# A nanobody against a Bacillus DUF960 protein

The nanobody covers a surface of the Bacillus DUF960 domain-containing protein where a helix lies beside a strand. The helix offers a largely hydrophobic face, while the strand presents both nonpolar side chains and backbone available for hydrogen bonding.

Target sequence: MKIRNIYRHCYGTASIDKMLPSIITKSIWDFFKTQILIRNNSLLSYKHIFDLKLEDSYSVLNYQQESPDFEIRSKTNVIVDKLPLAHRIWIIDNGKSFIMMLPSDY

Starting nanobody: ELQLVESGGGLVQAGGSLTVSCAASGDISGVKFMGWSRQAPGKERELVAEINTDGGTGYADTVKGRFTISRDNAKNTLYLQMNSLKPEDTAMYYCAAVTLDEEGDVTLHWGQGTQVTVSG

Predicted starting complex, target first:
Amino acid sequence: MKIRNIYRHCYGTASIDKMLPSIITKSIWDFFKTQILIRNNSLLSYKHIFDLKLEDSYSVLNYQQESPDFEIRSKTNVIVDKLPLAHRIWIIDNGKSFIMMLPSDY
Amino acid sequence: ELQLVESGGGLVQAGGSLTVSCAASGDISGVKFMGWSRQAPGKERELVAEINTDGGTGYADTVKGRFTISRDNAKNTLYLQMNSLKPEDTAMYYCAAVTLDEEGDVTLHWGQGTQVTVSG
Repeated sequence: MKIRNIYRHCYGTASIDKMLPSIITKSIWDFFKTQILIRNNSLLSYKHIFDLKLEDSYSVLNYQQESPDFEIRSKTNVIVDKLPLAHRIWIIDNGKSFIMMLPSDY
Repeated sequence: ELQLVESGGGLVQAGGSLTVSCAASGDISGVKFMGWSRQAPGKERELVAEINTDGGTGYADTVKGRFTISRDNAKNTLYLQMNSLKPEDTAMYYCAAVTLDEEGDVTLHWGQGTQVTVSG
């Protein structure tokens, strides 16, 4: 299975930088890298959807894609007091880059 | 170094059940996900199930409701319980593990595979 060069081609929108702590965005990127690696390249969607939820002072990350459908849930190692206002995040594959954004940035 | 060894494959009748196992040994630090992929003749390898370190699971639609992934942390063993087997489930089943190091580098590890054959 071929590893993509995620670090060179991974960007966040200005909205992501303003609305989310870097420790949260790093957790999303780390999770995403593990997910694209374990899957066959032909089974990856262009849109990857992340939902943050708060359970017992830990953030919980729900990841899903469509076509083909796949979903998995994970606790992050990040301890937070409250859920950020921006808690649905997309990573979009535009062919050359992965771009982390809010749905409103699309 | 991390090693993955599958076992438990075999011949089973359609409608039957089978459990395959994957023993993990060596350096298991950094493992974030383990999973099962399968490859039928002439097809690409596909992920069928994965499990993370906190017990969260994910399944491909083609096996959801029939297959169950689990792990025994004391034995460092990953399981795939396969129920209601169909001839189209016939494939080589591979154990996979993904490690993430402190620098953010990810590595995929495979076992050798175990054959599951479902006769109709």

Residues are numbered sequentially along each chain, without an antibody numbering scheme. CDR3 lies on the target helix from Asp30 to Ile38, CDR2 follows the target strand from Phe70 to Lys75, and Phe33 of CDR1 bridges the two. All structures here are computed, so every effect on binding is a prediction rather than a measurement.

Each mutant carries substitutions in the nanobody and is compared with the parent sequence, the best design up to that point.

## 1. Gly58Thr

Gly58 in CDR2 grazes target Phe70, Glu71 and Ile72. The mutant scores far below the parent sequence. It has no reliable pose, perhaps because a branched side chain cannot fit so near the strand.

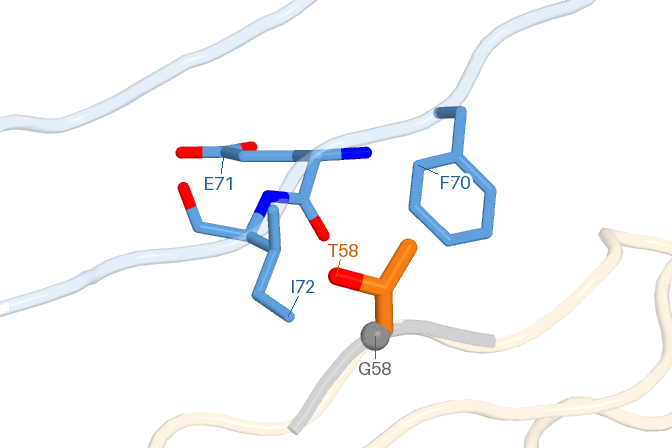
Gly58Thr overlaid on the parent pose, with the old residue gray, the new one orange, and target Phe70, Glu71 and Ile72 blue. Throughout, dashed lines are the polar contacts of just the one model drawn; the text follows the consensus of the predictions, so the two can differ.

## 2. Asp54Tyr + Leu108Val

Asp54 in CDR2 hydrogen-bonds to the backbone of target Lys75, while Leu108 in CDR3 rests on target Leu37 and Ile38. Predicted affinity is much lower, and the binding mode is uncertain. Either a lost hydrogen bond or a shorter hydrophobic reach could be responsible.

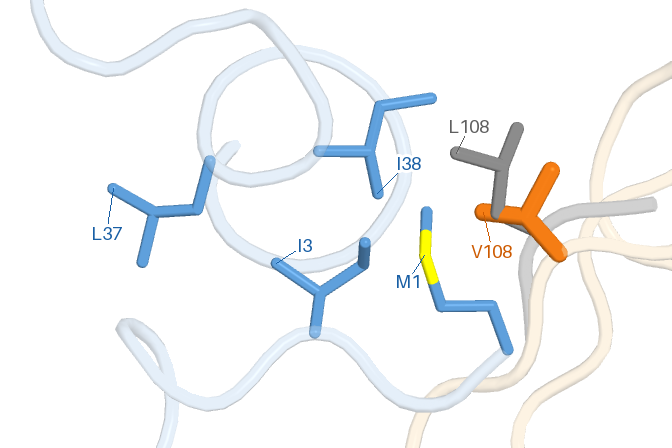
Leu108Val with target Met1, Ile3, Leu37 and Ile38.

## 3. Thr107Ser

Thr107 in CDR3 only brushes target Leu37. The mutant scores about level with the parent sequence, which is kept. Serine makes the same faint contact, suggesting that the threonine methyl contributes little.

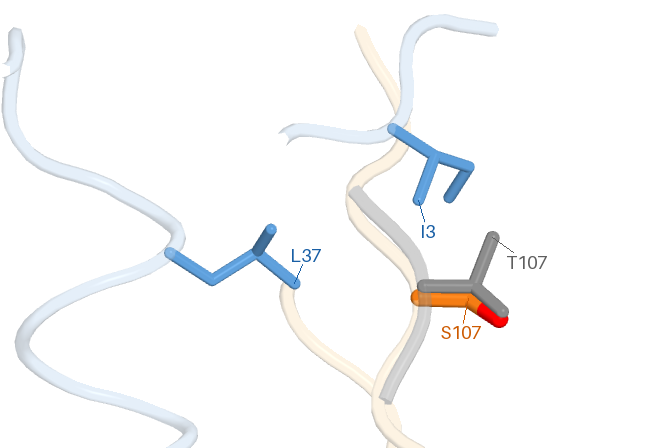
Thr107Ser with target Ile3 and Leu37.

## 4. Phe33Gly + Asn52Tyr

Phe33 in CDR1 nestles among target Phe31, Thr34, Gln35 and Ile72, and Asn52 in CDR2 hydrogen-bonds to the backbone of target Arg73. The predicted effect is strongly negative, with no dependable placement of the nanobody. Removing one ring may leave a cavity, and adding the other may crowd the strand.

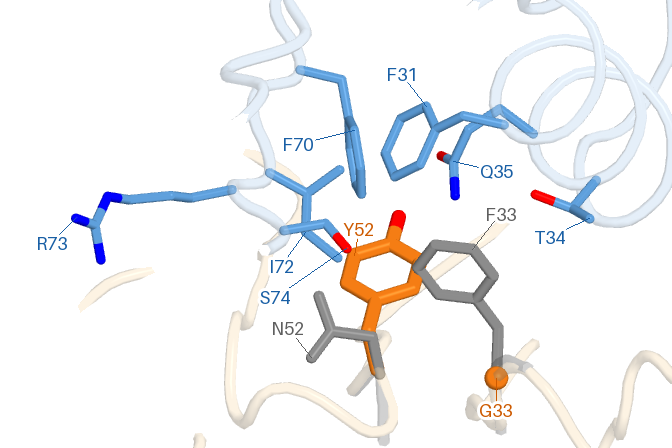
Phe33Gly + Asn52Tyr overlaid on the parent pose, with target Phe31, Thr34, Gln35, Ile72 and Arg73.

## 5. Asn52His

Here Asn52, with its bond to the target Arg73 backbone, changes alone. Histidine is predicted to weaken binding greatly. No convincing complex emerges, possibly because the rigid ring needs more room than the amide.

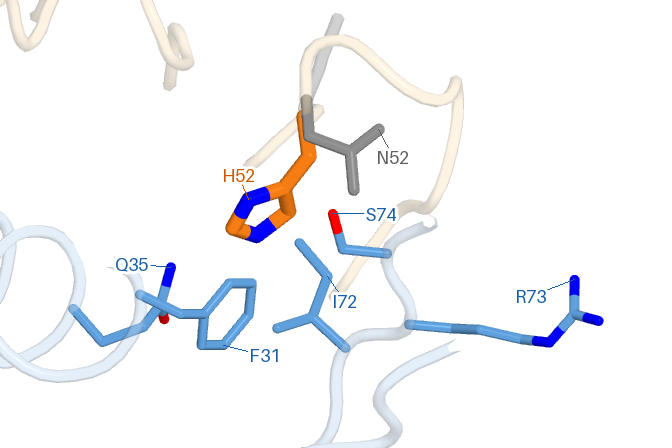
Asn52His overlaid on the parent pose, with target Phe31, Ile72, Arg73 and Ser74.

## 6. Tyr59Trp

Tyr59 in CDR2 makes glancing contact with target Phe70. This mutant is far inferior by the score. Tryptophan still skims target Phe70 and now Glu71 too, so the contacts do not explain the drop.

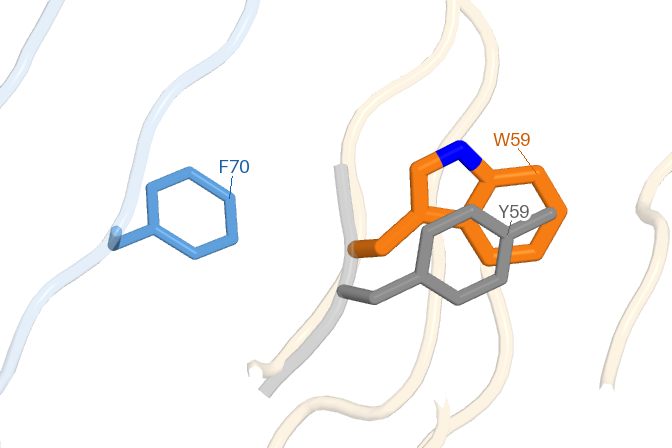
Tyr59Trp with target Phe70.

## 7. Met34Leu + Asn52Gln

Met34 in CDR1 just reaches target Ile38, and Asn52 bonds to the target Arg73 backbone. Predicted affinity is lower. Leucine makes no persistent target contact, while glutamine trades the hydrogen bond for packing against target Phe31 and Ser74. The longer amide may fit poorly, though either substitution could carry the cost.

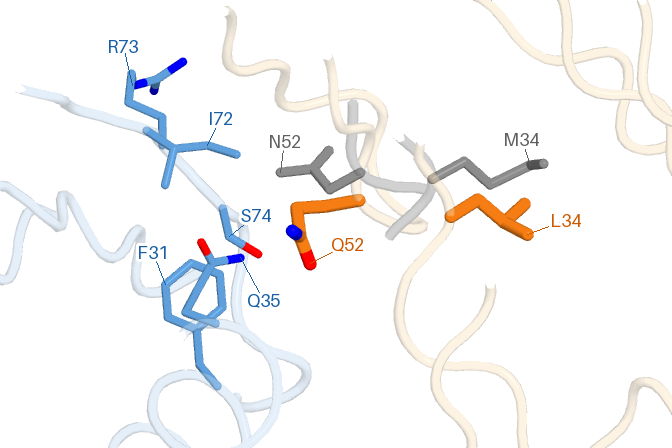
Met34Leu + Asn52Gln with target Phe31, Gln35, Arg73 and Ser74.

## 8. Gly58Trp

Gly58, lying lightly against target Phe70, Glu71 and Ile72, receives the largest side chain. The mutant scores far below the parent sequence and cannot be placed reliably. Together with the threonine result, this suggests that CDR2 leaves little space for a side chain here.

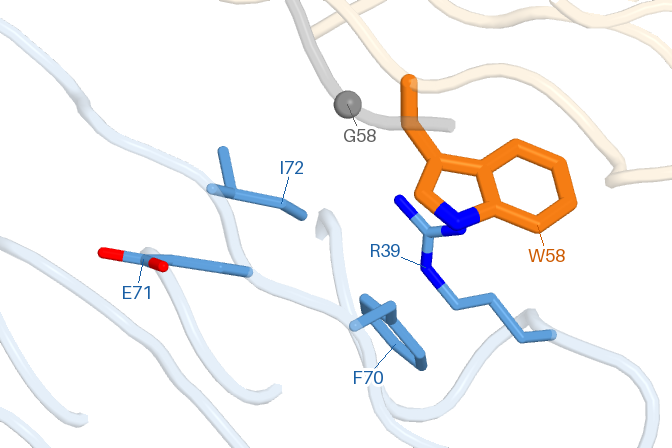
Gly58Trp with target Arg39, Phe70, Glu71 and Ile72.

## 9. Gly56Glu + Val106Ile

Gly56 in CDR2 grazes target Ile72 and Arg73, and Val106 in CDR3 sits against target Lys33 and Leu37. The pair is predicted to weaken binding sharply, leaving the pose unresolved. Glutamate might strain a turn that needs glycine, or isoleucine might crowd the helix.

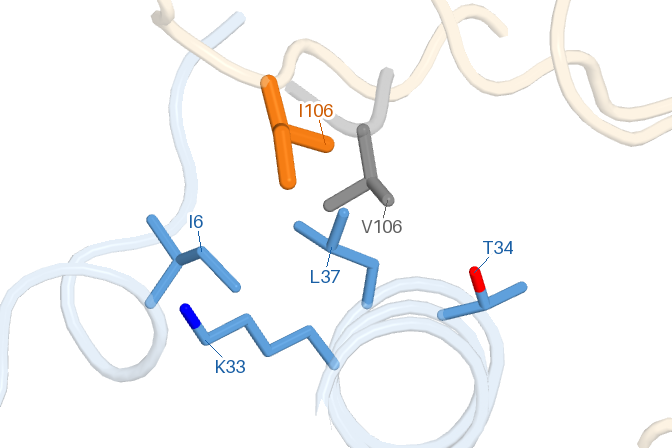
Val106Ile with target Ile6, Lys33, Thr34 and Leu37.

## 10. Glu50Ser

Glu50 in CDR2 hydrogen-bonds to target Gln35 and lies across target Phe70 and Ile72. Predicted affinity is far lower. There is no trustworthy pose, and serine is probably too short to supply either the bond or the packing.

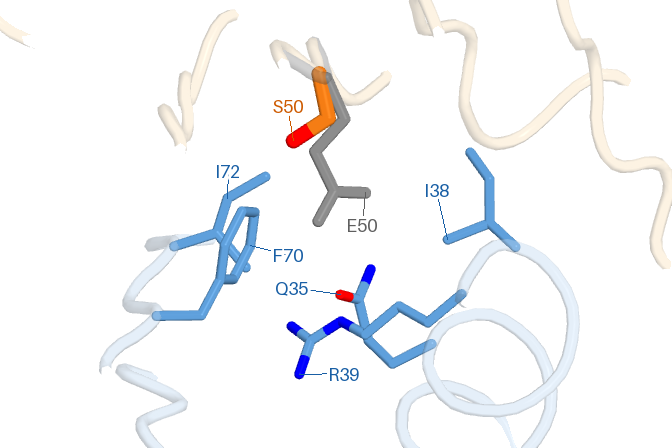
Glu50Ser overlaid on the parent pose, with target Gln35, Arg39, Phe70 and Ile72.

## 11. Glu103Ala

Glu103 in CDR3 has no lasting contact with the target. The predicted effect is neutral, and the parent sequence stays. Alanine also makes no contact, as expected of a position outside the interface. Framework Glu44 loses its hydrogen bond to target Asn40 at no apparent cost.

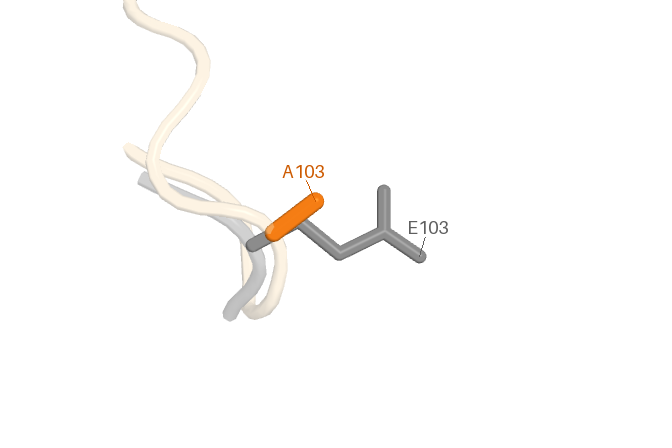
Glu103Ala, with no target residue near enough to draw.

## 12. Gly104Leu

Gly104 in CDR3 hydrogen-bonds through its backbone to target Lys33. The mutant is inferior by the score. Leucine loses that bond and merely brushes target Asp30, so glycine may permit the loop shape that the bond requires.

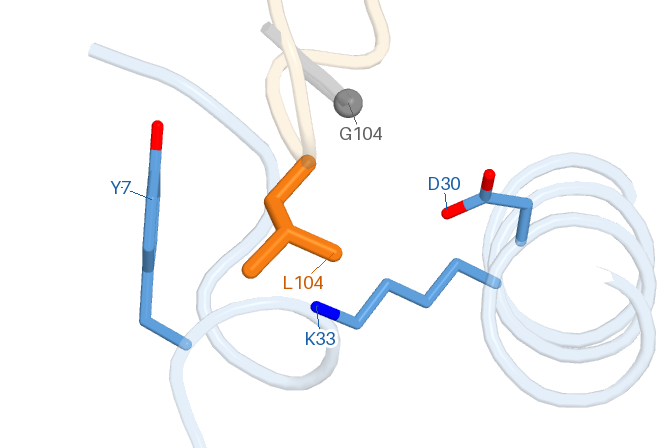
Gly104Leu with target Tyr7, Asp30 and Lys33.

## 13. Ala96Tyr + Val98Met

In CDR3, Ala96 lightly touches target Ile38, and Val98 presses against target Thr34 and Ile38. The predicted effect is large and negative. No reliable pose remains, plausibly because one or both larger side chains overfill the space against the helix.

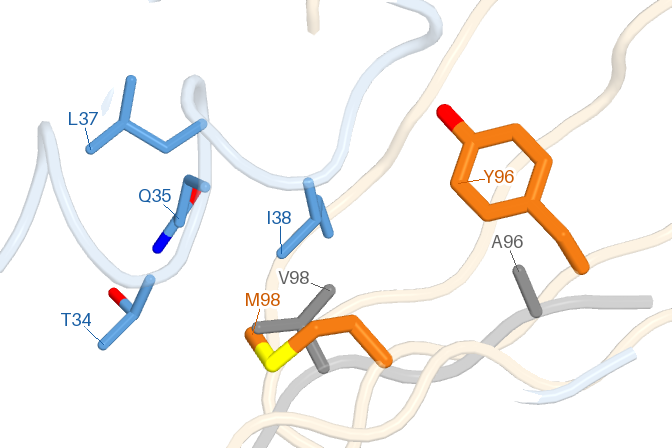
Ala96Tyr + Val98Met with target Thr34, Gln35, Leu37 and Ile38.

## 14. Leu100Asn

Leu100 in CDR3 leans on target Asp30. With asparagine, predicted affinity is much lower and the complex is poorly defined. Although its partner is charged, leucine's nonpolar bulk may matter for packing or for the shape of the loop.

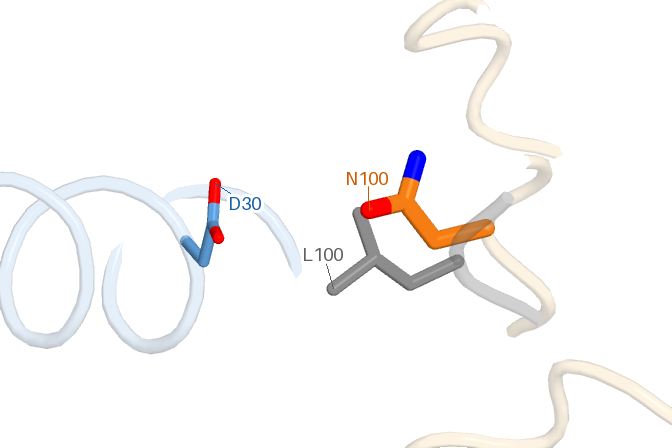
Leu100Asn overlaid on the parent pose, with target Asp30.

## 15. Leu108Ile

Leu108 in CDR3 covers target Leu37 and Ile38. Predicted affinity is essentially unchanged, and the substitution is not retained. Isoleucine packs against target Ile38 alone, which appears sufficient for a hydrophobic residue of this size.

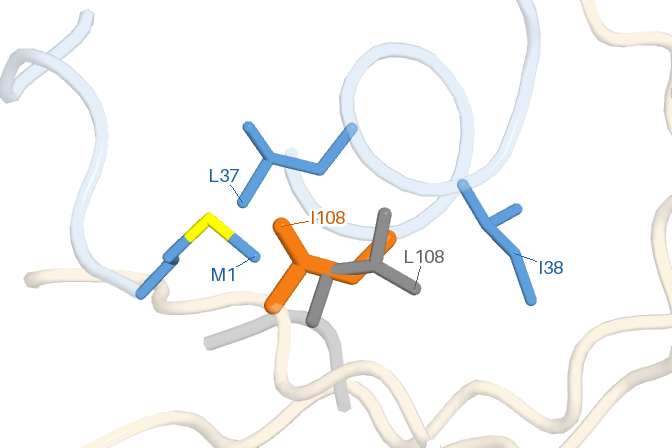
Leu108Ile with target Met1, Leu37 and Ile38.

## 16. Gly30Leu + Asn52Ala

Gly30 in CDR1 makes no persistent target contact, while Asn52 bonds to the target Arg73 backbone. The mutant scores far above the parent sequence and takes its place.

Leucine stays clear of the target, and alanine gives up the hydrogen bond to sit against target Ser74. Nanobody Phe33 now also reaches Ser74, and nanobody Val106 meets target Thr34, while framework Glu44 and Arg45 lose their bonds to target Asn40. A small residue at 52 may let the surfaces settle closer, consistent with the lower scores of every mutant that enlarges it. However, leucine could be shaping CDR1, so neither substitution can take sole credit.

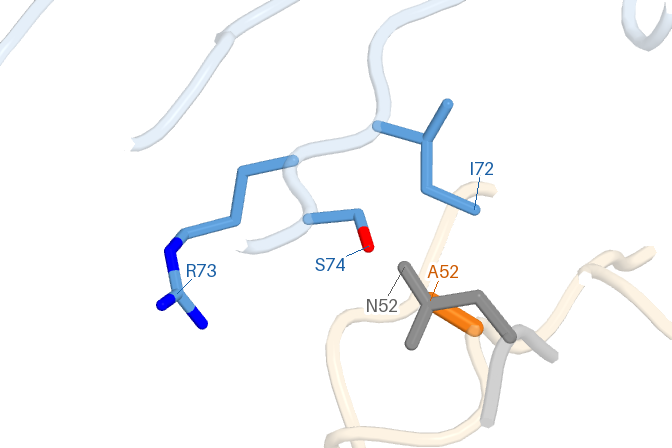
Asn52Ala with target Ile72, Arg73 and Ser74.

## 17. Thr53Asp

In the new parent sequence, Thr53 of CDR2 has no stable target contact. Aspartate is predicted to strengthen binding and is carried forward. It only grazes target Ser74, but nanobody Lys32 gains hydrogen bonds to that serine and to the backbone of target Lys75. Framework Glu44 also comes to rest against target Asn40. The benefit may be indirect, with the new carboxylate orienting the lysine toward the strand.

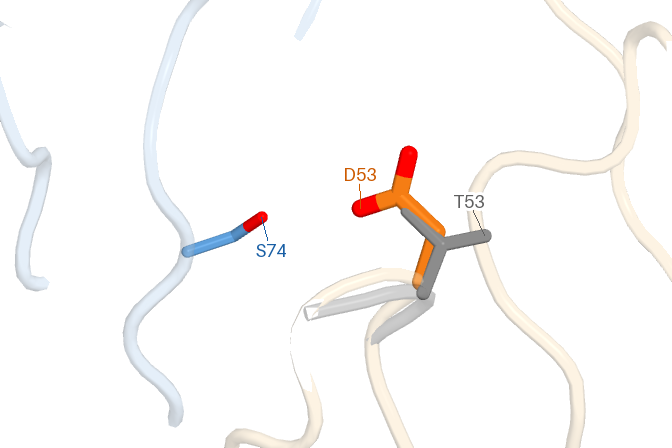
Thr53Asp with target Ser74.

## What this target wants from a binder

The best design carries Gly30Leu + Asn52Ala + Thr53Asp. It scores far above the starting nanobody, and its interface is modelled with confidence.

Final nanobody: ELQLVESGGGLVQAGGSLTVSCAASGDISLVKFMGWSRQAPGKERELVAEIADDGGTGYADTVKGRFTISRDNAKNTLYLQMNSLKPEDTAMYYCAAVTLDEEGDVTLHWGQGTQVTVSG

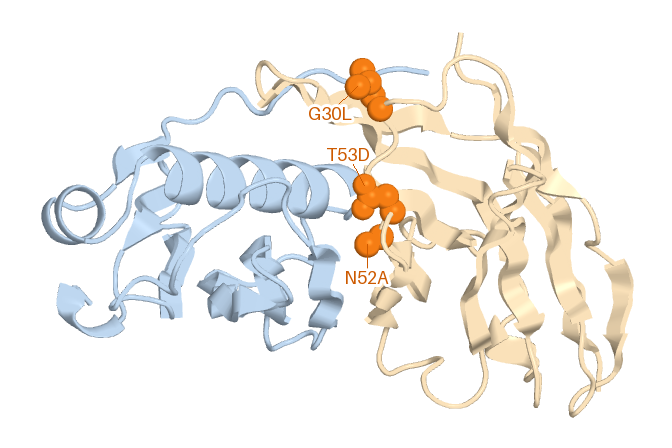
The final complex, with the target pale blue, the nanobody pale orange, and side chains that differ from the start as orange spheres.

Along the helix, the predictions favor modestly sized aliphatic side chains. Nanobody Ala96, Val98, Val106 and Leu108 cover target Thr34, Leu37 and Ile38, with isoleucine tolerated at 108. They also favor nanobody Leu100 against target Asp30 and Gly104 for its backbone bond to target Lys33. Nanobody positions 103 and 107 accept the smaller residues tried.

Between helix and strand, the best model keeps the aromatic ring of nanobody Phe33 and the long acidic side chain of nanobody Glu50, which bonds to target Gln35 and forms a salt bridge with target Arg39. Along the strand, the favored nanobody has glycine at 58, alanine at 52 (tested only with leucine at 30) and aspartate at 53, while its Lys32 and Asp54 engage the backbone of target Lys75.

The predictions argue against added bulk at nanobody positions 52, 58, 59 and 104, against enlarging 96 and 98 together, and against serine at 50 or asparagine at 100. Overall, they favor a compact CDR2 lying close to the strand and a hydrophobic CDR3 on the helix.